Researcher: The target is the GTPase Era from a Flavobacteriales bacterium, and the starting design is an 82-residue minibinder.

Target: MEHKAGYVNIFGKPNAGKSTLLNALIGEKLSTTNQKAQTTRHRILGIYNDALHQIIFSDSPGIIEPKYKLQERMMHQVTEQLEDADVYLLVIDATNKQSVNPEDSSQYQAIIGKICQSDIPLVIALNKIDSLSQEKVYETGEKLRSLYPKAHILGISALHHFQIDELRQLIQSLLPIHPPYYDKDDVSDRDLRFFCAEIIREKIMGNYDEEVPYSSHVVINSFKEEEKLIRIHAEIYVERESQKAIIIGKMGKALKKTATESRIALEEFLKAKVFLELFVKVKKDWRSNENLLNNMGYC

Starting binder: QVPFDPDDFRIAVGPYTEEEFKEDLEEMKKSLMAFALKLLGAKPKKVTMEYVKKNYPELYKELQETFKEWEEEYKEYLKENQ

A model of the two together, with the target as the first chain:
């Protein structure tokens, strides 16, 4: 039996379910190192290991139209990451008709065009099929097959863990024969902090409307393992006091709900009791701050 | 730990010991009072329930109800995790 390893570049429009899917694919077998990624400017989201496989999931900043220097830098980085992948993983929201229409964005078209011209396998995860009839799923799949005839298409629900093992096995089958890039026994504190922050951000995305989820950023300031408890200090950065007030909600109720749901999800992920401490902070222009952009892997 | 900035809003959830709950409850109370007073444009020398009671009686009632809800939630947590 020969070992397979490779880089899987995951991308898709905002709210397609990338973070939820990534968490589901990595699961209990989380193990990461950043030694190789630092030399290629990859942002590694996580590493899945089993006895014969290593899947290195790398980030793309999403498909957006460039309007400012930040957006141009994000597009440039996405293009470079696409050139380094062994498998492309496109996450599509099956419930959003615009997500399957290639005419929605020139940036989206440019990325898809490069993928279609490449010999690198494309996997399309058609997410959120739990909200659709079998007929609608079939129709969407046939449209995608006509648009991307070389793609491997699989219907999933990341939220309900439906066909996630099948998706992982499909990805594994497409990886090249290669020894592990990273030590399989190492799990870095930095990677755990990243996933914990993403879990919290996902609850914010689900509990708040409009611009607030996209204008906020979650950072794990402290992650302390005790014998029977994990203590997490997380900070939610927003740009304005009005956004802070929305996050907190009347008498703190909105944030209390989000915090409680986050704690429960963190306990499921970490398989331990969690004490979660959330702070809401205003930090003007955090999107324009180059240090924050570097921490998110956009340059 | 990162030093607490009094202008930051803080909330904590999790498993509690009785002593942890009492300490966290007091910090959460201060956080909510400070935030609510800031939204109203108040600038007291000290953020206290006495100041709120005297100057903002409707807010005082809402805060008391919220603090009572937090205490009841903790009591239910203790029953479930005994």
């Amino acid at each position: 039996m020969e070992h397979k390893a490779g880089y899987v570049n995951i991308f898709g429009k905002p709210n397609a379910g990338k973070s939820t899917l990534l968490n589901a694919l990595i699961g209990e077998k989380l193990s990461t190192t950043n030694q190789k990624a630092q030399t290629t400017r990859h942002r590694i989201l996580g590493i899945y290991n089993d006895a014969l496989h290593q899947i290195i999931f790398s980030d793309s900043p999403g498909i957006i139209e460039p309007k400012y220097k930040l957006q141009e830098r994000m597009m440039h980085q996405v293009t470079e990451q696409l050139e380094d992948a062994d498998v492309y993983l496109l996450v599509i929201d099956a419930t959003n008709k615009q997500s399957v229409n290639p005419e929605d964005s020139s940036q989206y078209q440019a990325i898809i065009g490069k993928i279609c011209q490449s010999d690198i396998p494309l996997v399309i995860a058609l997410n959120k099929i739990d909200s659709l009839s079998q007929e609608k799923v079939y129709e969407t799949g046939e449209k995608l097959r006509s648009l991307y005839p070389k793609a491997h298409i699989l219907g999933i629900s990341a939220l309900h863990h439906f066909q996630i093992d099948e998706l992982r096995q499909l990805i594994q089958s497409l990886l090249p024969i290669h020894p592990p890039y990273y030590d399989k026994d190492d799990v870095s504190d930095r990677d755990l902090r990243f996933f914990c922050a993403e879990i919290i951000r996902e609850k914010i995305m689900g509990n708040y409307d409009e611009e607030v989820p996209y204008s906020s950023h979650v950072v794990i300031n402290s992650f302390k393992e005790e014998e029977k408890l994990i203590r997490i200090h997380a900070e939610i950065y927003v740009e304005r006091e009005s956004q802070k007030a929305i996050i907190i909600g009347k008498m703190g109720k909105a944030l209390k709900k989000t915090a409680t749901e986050s704690r429960i999800a963190l306990e499921e992920f970490l398989k331990a009791k969690v004490f979660l401490e959330l702070f809401v902070k205003v930090k003007k222009d955090w999107r324009s701050n180059e240090n924050l952009l570097n921490n998110m892997g956009y340059c | 730990q990162v030093p607490f900035d009094p202008d930051d809003f803080r909330i904590a959830v999790g498993p509690y010991t009785e002593e942890e709950f009492k300490e966290d409850l007091e910090e959460m109370k201060k956080s909510l009072m400070a935030f609510a007073l800031k939204l109203l444009g108040a600038k007291p020398k000290k953020v206290t329930m006495e100041y709120v009671k005297k100057n903002y009686p409707e807010l005082y009632k809402e805060l008391q109800e919220t603090f009572k809800e937090w205490e009841e939630e903790y009591k239910e947590y203790l029953k479930e995790n005994q």

Where is the site?

Modeller: It spans an exposed target strand, V274 to K281, and neighbouring helices and loops carrying I248, M251, L255 and K256. The binder pairs its own strand with the target's and lays two helices alongside. All the structures and binding outcomes here are computed, not measured.

Researcher: In the first round, are the binder substitutions D8E, P15A and D24H bad news for binding?

Modeller: No, they bring a large predicted gain, and this becomes the current lead. The longer loop residue E8 keeps the salt bridge to target K281 and also reaches F279. A15 gives up most of proline's packing, while H24 lies against target F275 as the aspartate did. These contacts don't readily explain so large a gain, and no single substitution can take credit.

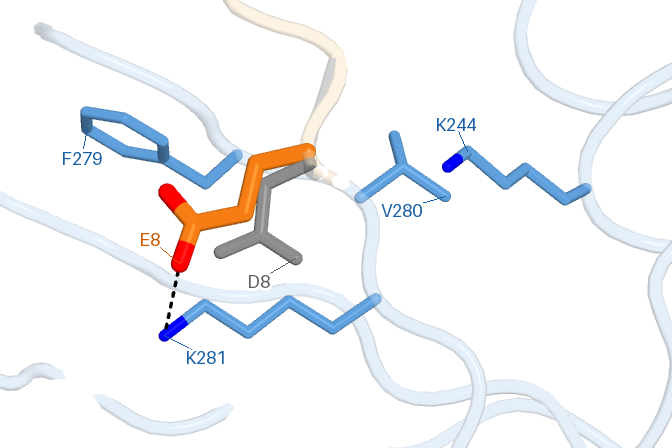
D8E near target F279 and K281, with the old side chain gray, the new one orange and target residues blue. In every panel, a dashed line is a polar contact in that particular model; the discussion ignores those that don't recur across predictions.

Researcher: How would you classify the effect of A12H, E20W, L32K and F35V?

Modeller: Predicted binding is sharply decreased, with no reliable placement on the target. In the lead, these positions contact target F275, R231, M251 and the A245/I248 patch, respectively. Adding charge beside M251 or shrinking the ring at binder position 35 could hurt, but the effects can't be separated.

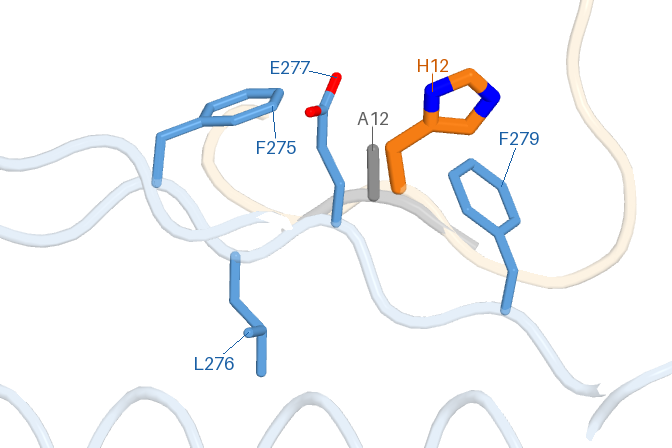
A12H beside target F275, E277 and F279.

Researcher: Does the variant with V2A, A12R and F35I bind more tightly or more loosely than the current lead?

Modeller: Much more loosely, by prediction. On the binder strand, R12 gains a salt bridge to target E277, but I35 loses hold of A245 and I248. The binder's E8 also loses K281, and F9 its backbone hydrogen bond to V280, suggesting that this end of the pairing loosens. Position 2 has no lasting contact either way.

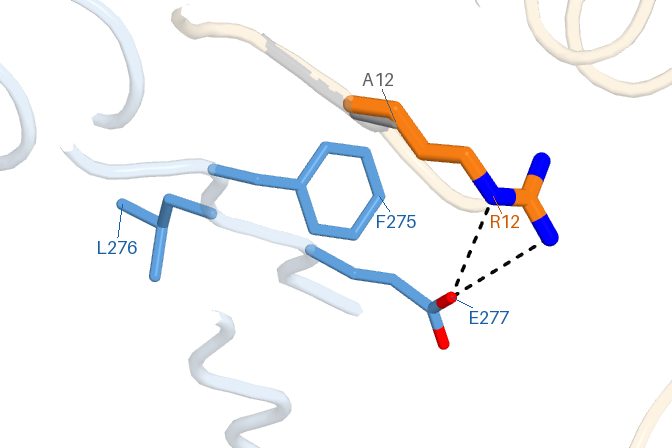
A12R with target F275, L276 and E277.

Researcher: Before I order F35M alone, does it hurt binding?

Modeller: Yes, predicted binding suffers. From the binder's first helix, phenylalanine covers target A245 and I248, whereas methionine holds only I248. Binder K38 also loses its salt bridge to E241. A broad, rigid ring probably fills this patch better than a flexible chain.

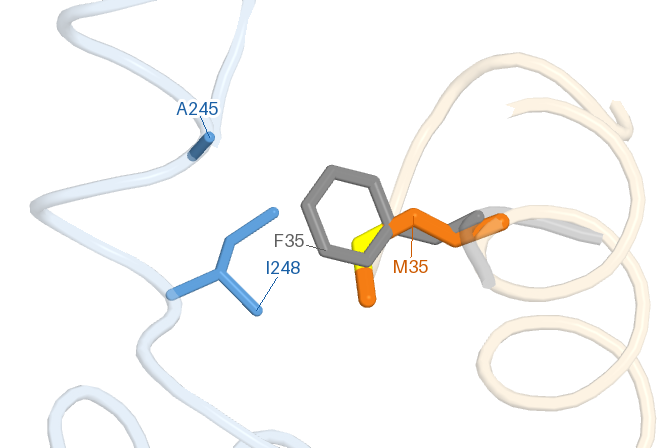
F35M against target A245 and I248.

Researcher: What would you anticipate from F9L, L32F and T66S?

Modeller: A steep predicted decline, without a dependable bound structure. In the lead, binder F9 rests on target I248 and L255, while L32 and T66 touch M251. Greasy contacts depend on shape too, so trimming two side chains and enlarging another may spoil the fit.

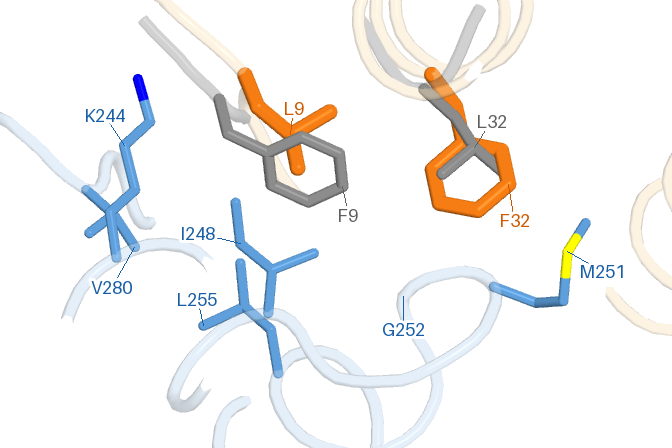
F9L and L32F around target I248, M251 and L255.

Researcher: Are V13N, L32A, L59E and E62M bad news?

Modeller: Yes, very bad: the prediction finds no convincing complex. Binder V13 normally nestles among target K256, A259, R263 and L276, a setting likely to suit a nonpolar side chain better than asparagine. The other substitutions all alter the surroundings of M251, and E62M removes the salt-bridge partner of target K250. Any could contribute.

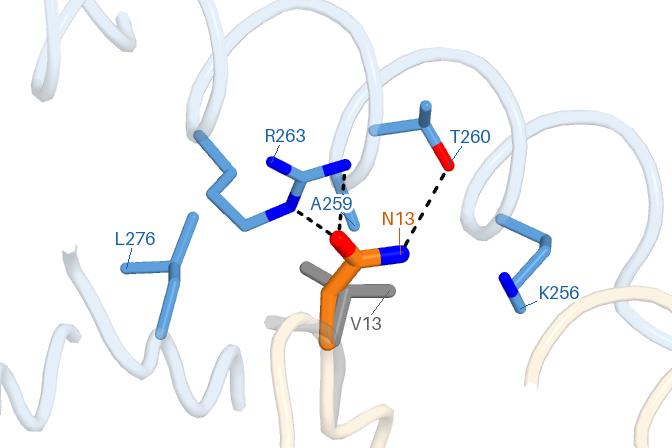
V13N among target K256, A259, R263 and L276.

Researcher: Is binding increased, decreased or unchanged with E73F?

Modeller: Greatly decreased, in the prediction. The glutamate on the binder's third helix forms a salt bridge with target K256, which phenylalanine only grazes. Binder V13 loses its contact with K256 as well. New packing elsewhere doesn't compensate, suggesting that this lysine needs an acidic partner.

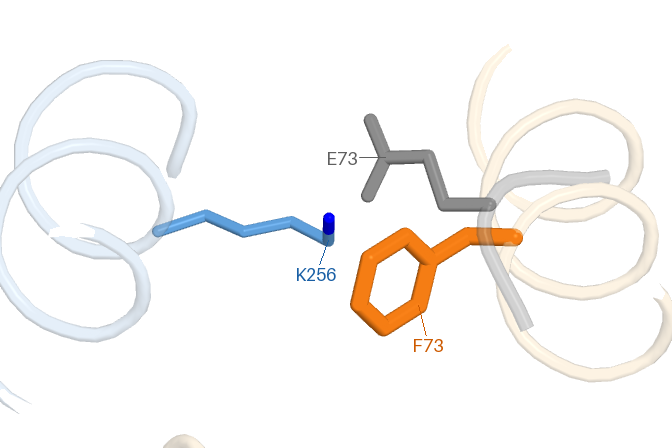
E73F beside target K256.

Researcher: Tighter or looser with F9D, G14D, E20Y and L59K?

Modeller: Predicted to be far looser, with no trustworthy docking. D9 would put a charge against the hydrophobic target residues I248 and L255, a plausible cost. But the binder also loses a flexible loop glycine, the acid facing R231 and a leucine near M251, so the blame is unresolved.

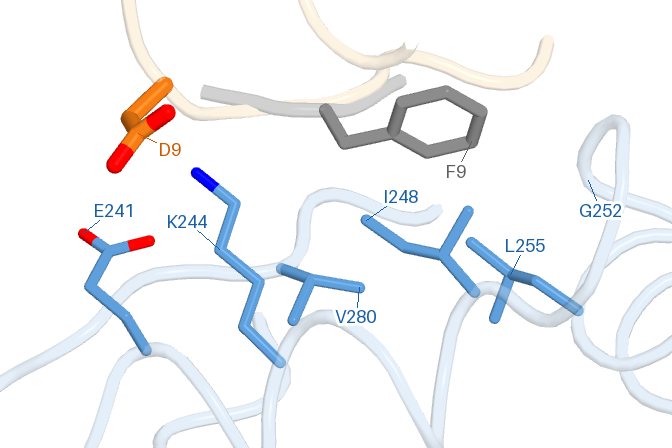
F9D laid onto the earlier design's pose, near target I248, L255 and V280.

Researcher: Would I11Q hurt binding if I ordered it?

Modeller: Yes, severely according to the prediction, which no longer settles on a binding position. Binder I11 sits mid-strand, its backbone bonded to target L278 and its side chain against L255 and K256. Glutamine probably brings a polar amide where it is poorly satisfied, and it lacks the branching that favours strands.

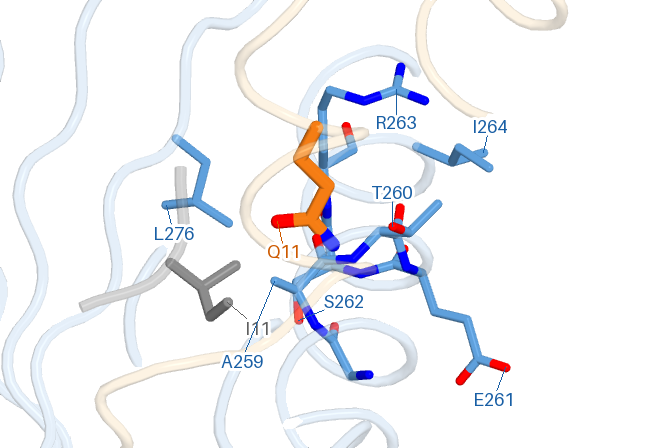
I11Q laid onto the earlier design's pose, with target A259, R263 and L276.

Researcher: What do you expect from D7G, A15Q, Y16E and N81S?

Modeller: A decline in predicted binding. G7 keeps the backbone hydrogen bond to target K244. In the loop after the binder strand, Q15 gains contacts with L229 and K273 and a backbone bond to V274, and E16 reaches F275. S81 loses the hydrogen bond to K273. With so much gained, the contacts don't explain the decline well.

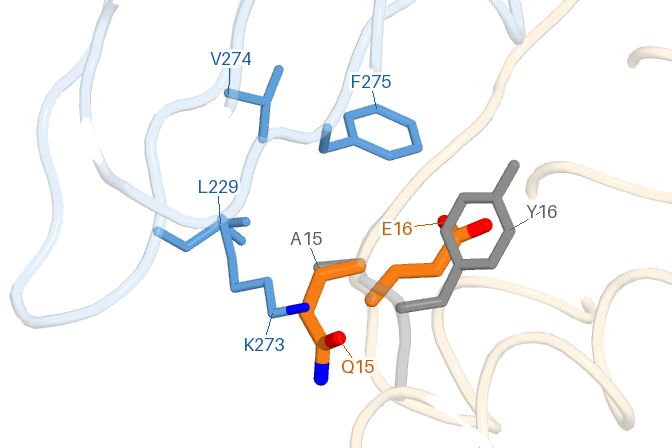
A15Q and Y16E near target L229, K273, V274 and F275.

Researcher: Is F9Y bad news?

Modeller: No, it is good news for predicted binding, and it is carried into the current lead. Tyrosine keeps the packing against target I248 and L255 and the backbone bond to V280, although binder E62 loses its salt bridge to K250. The ring evidently still fits, but no new contact accounts for the gain.

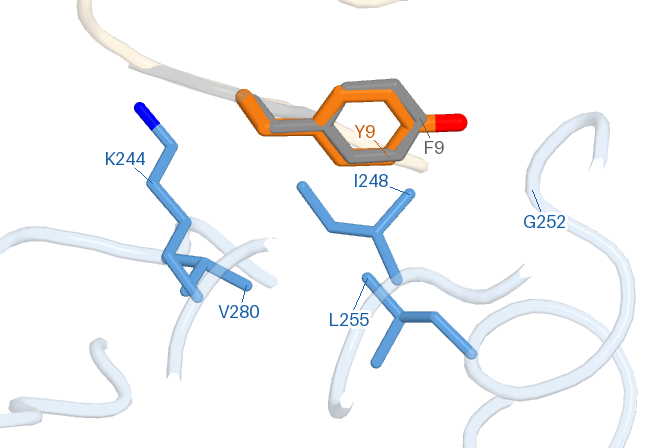
F9Y beside target I248, L255 and V280.

Researcher: How do you classify D5N, Y16M, A36Q and E73D?

Modeller: Predicted binding is increased, so all four join the current lead. Binder M16 leaves tyrosine's contacts with target K228 and L229 for F275, a natural partner for methionine. Q36 newly reaches M251, and D73 keeps the salt bridge to K256. N5 stays clear of the target. Binder A15 now bonds to the backbone of V274, extending the pairing. The credit belongs to the set.

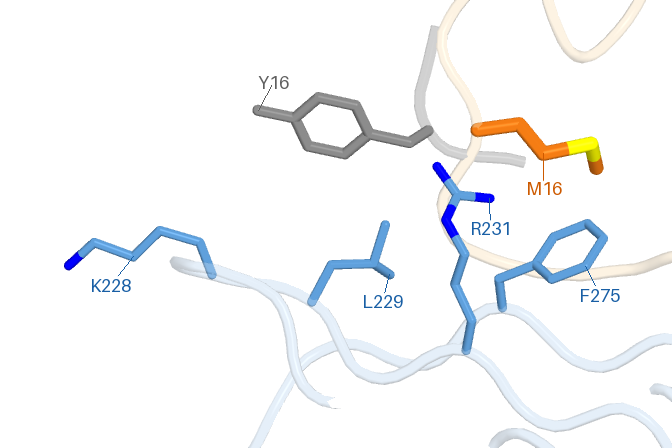
Y16M with target K228, L229 and F275.

Researcher: Does adding I11L, A12R and H24L make binding tighter or looser?

Modeller: Looser, as modelled. L11 and L24 keep their predecessors' contacts. Binder R12 forms a salt bridge with target E277, but R10 loses its own, so the bridge merely changes hands. Binder V2 also leaves F279. The arginines may compete, though the leucines could be responsible too.

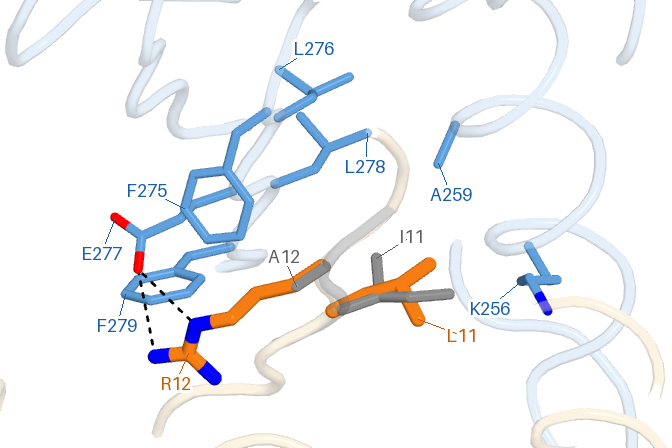
I11L and A12R near target K256, E277, L278 and F279.

Researcher: Before ordering V13M, E20K, L32N and N81Y, should I expect harm?

Modeller: Yes, predicted binding falls a long way, and the binder shifts. M13 keeps its backbone bond to target L276, but its side chain leaves K256 and L276 and reaches T260, perhaps being too long for valine's niche. K20 puts a positive charge where the salt bridge to R231 was, and N32 hardly meets M251. Y81, like the asparagine, only brushes K273.

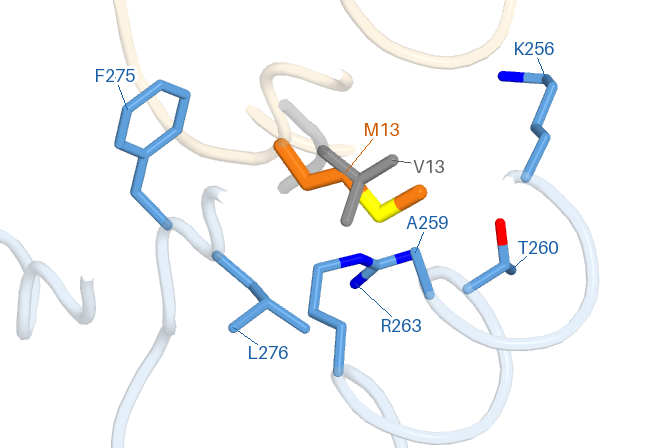
V13M among target K256, A259, T260 and L276.

Researcher: What would you anticipate from E20Q alone?

Modeller: Essentially no predicted change, and the lead keeps E20. Glutamine gives up the salt bridge from the binder's first helix to target R231 at no evident cost. That pair probably contributes little, as is common for charges exposed to water.

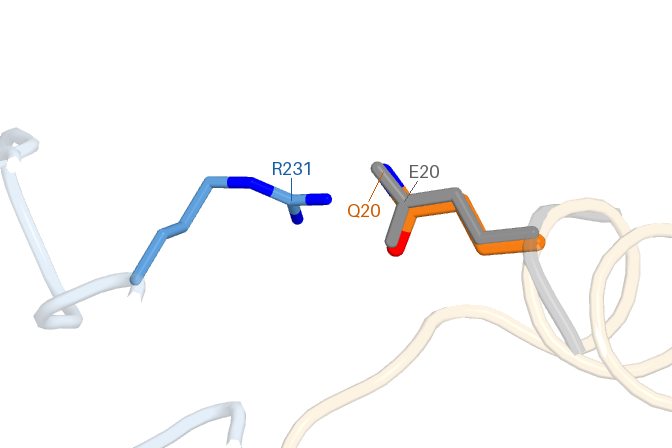
E20Q facing target R231.

Researcher: Are Y9K, L32F and W70Y bad news?

Modeller: Yes, the predicted loss is large, and no credible complex emerges. K9 replaces the ring against target I248 and L255 with a charged chain, F32 adds bulk beside M251, and Y70 alters a residue that only skims K256. Losing the ring is a likely cause, but it isn't isolated.

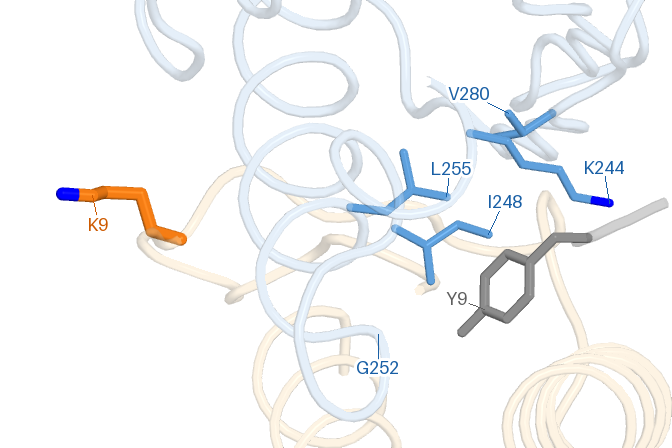
Y9K laid onto the earlier design's pose, near target I248, L255 and V280.

Researcher: Which design is best overall?

Modeller: The lead from round twelve, carrying D5N, D8E, F9Y, P15A, Y16M, D24H, A36Q and E73D. It is predicted to bind far better than the start, with a confidently modelled interface.

Final binder: QVPFNPDEYRIAVGAMTEEEFKEHLEEMKKSLMAFQLKLLGAKPKKVTMEYVKKNYPELYKELQETFKEWEEDYKEYLKENQ

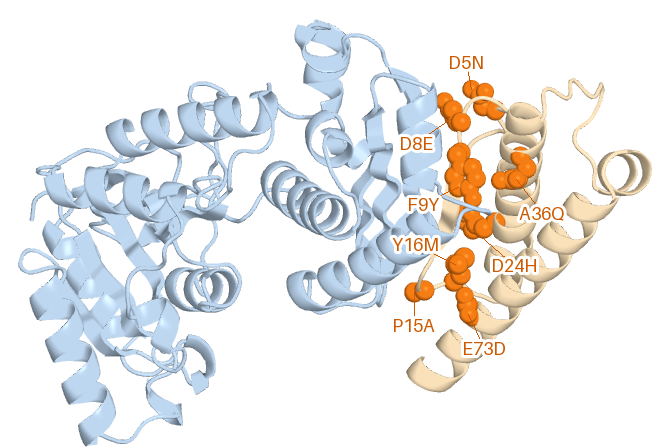
The final complex, with the target pale blue, the binder pale orange and side chains that differ from the start as orange spheres.

Researcher: What does this target want from a binder?

Modeller: The predictions favour a strand whose positions 9, 11 and 13 pair with target V280, L278 and L276. They prefer an aromatic at 9, with tyrosine ahead of phenylalanine, and isoleucine at 11. On the helices, they favour phenylalanine at 35, over target A245 and I248, and an acid at 73 for K256. Valine at 13, alanine at 12 and leucine at 32, against M251, also look worth keeping, though they were only changed in combinations.

They argue against polar or charged side chains on the strand's hydrophobic face, smaller or more flexible ones at 35, and losing the charge at 73. The salt bridge from binder position 20 appears dispensable, and extra contacts alone don't ensure better predicted binding.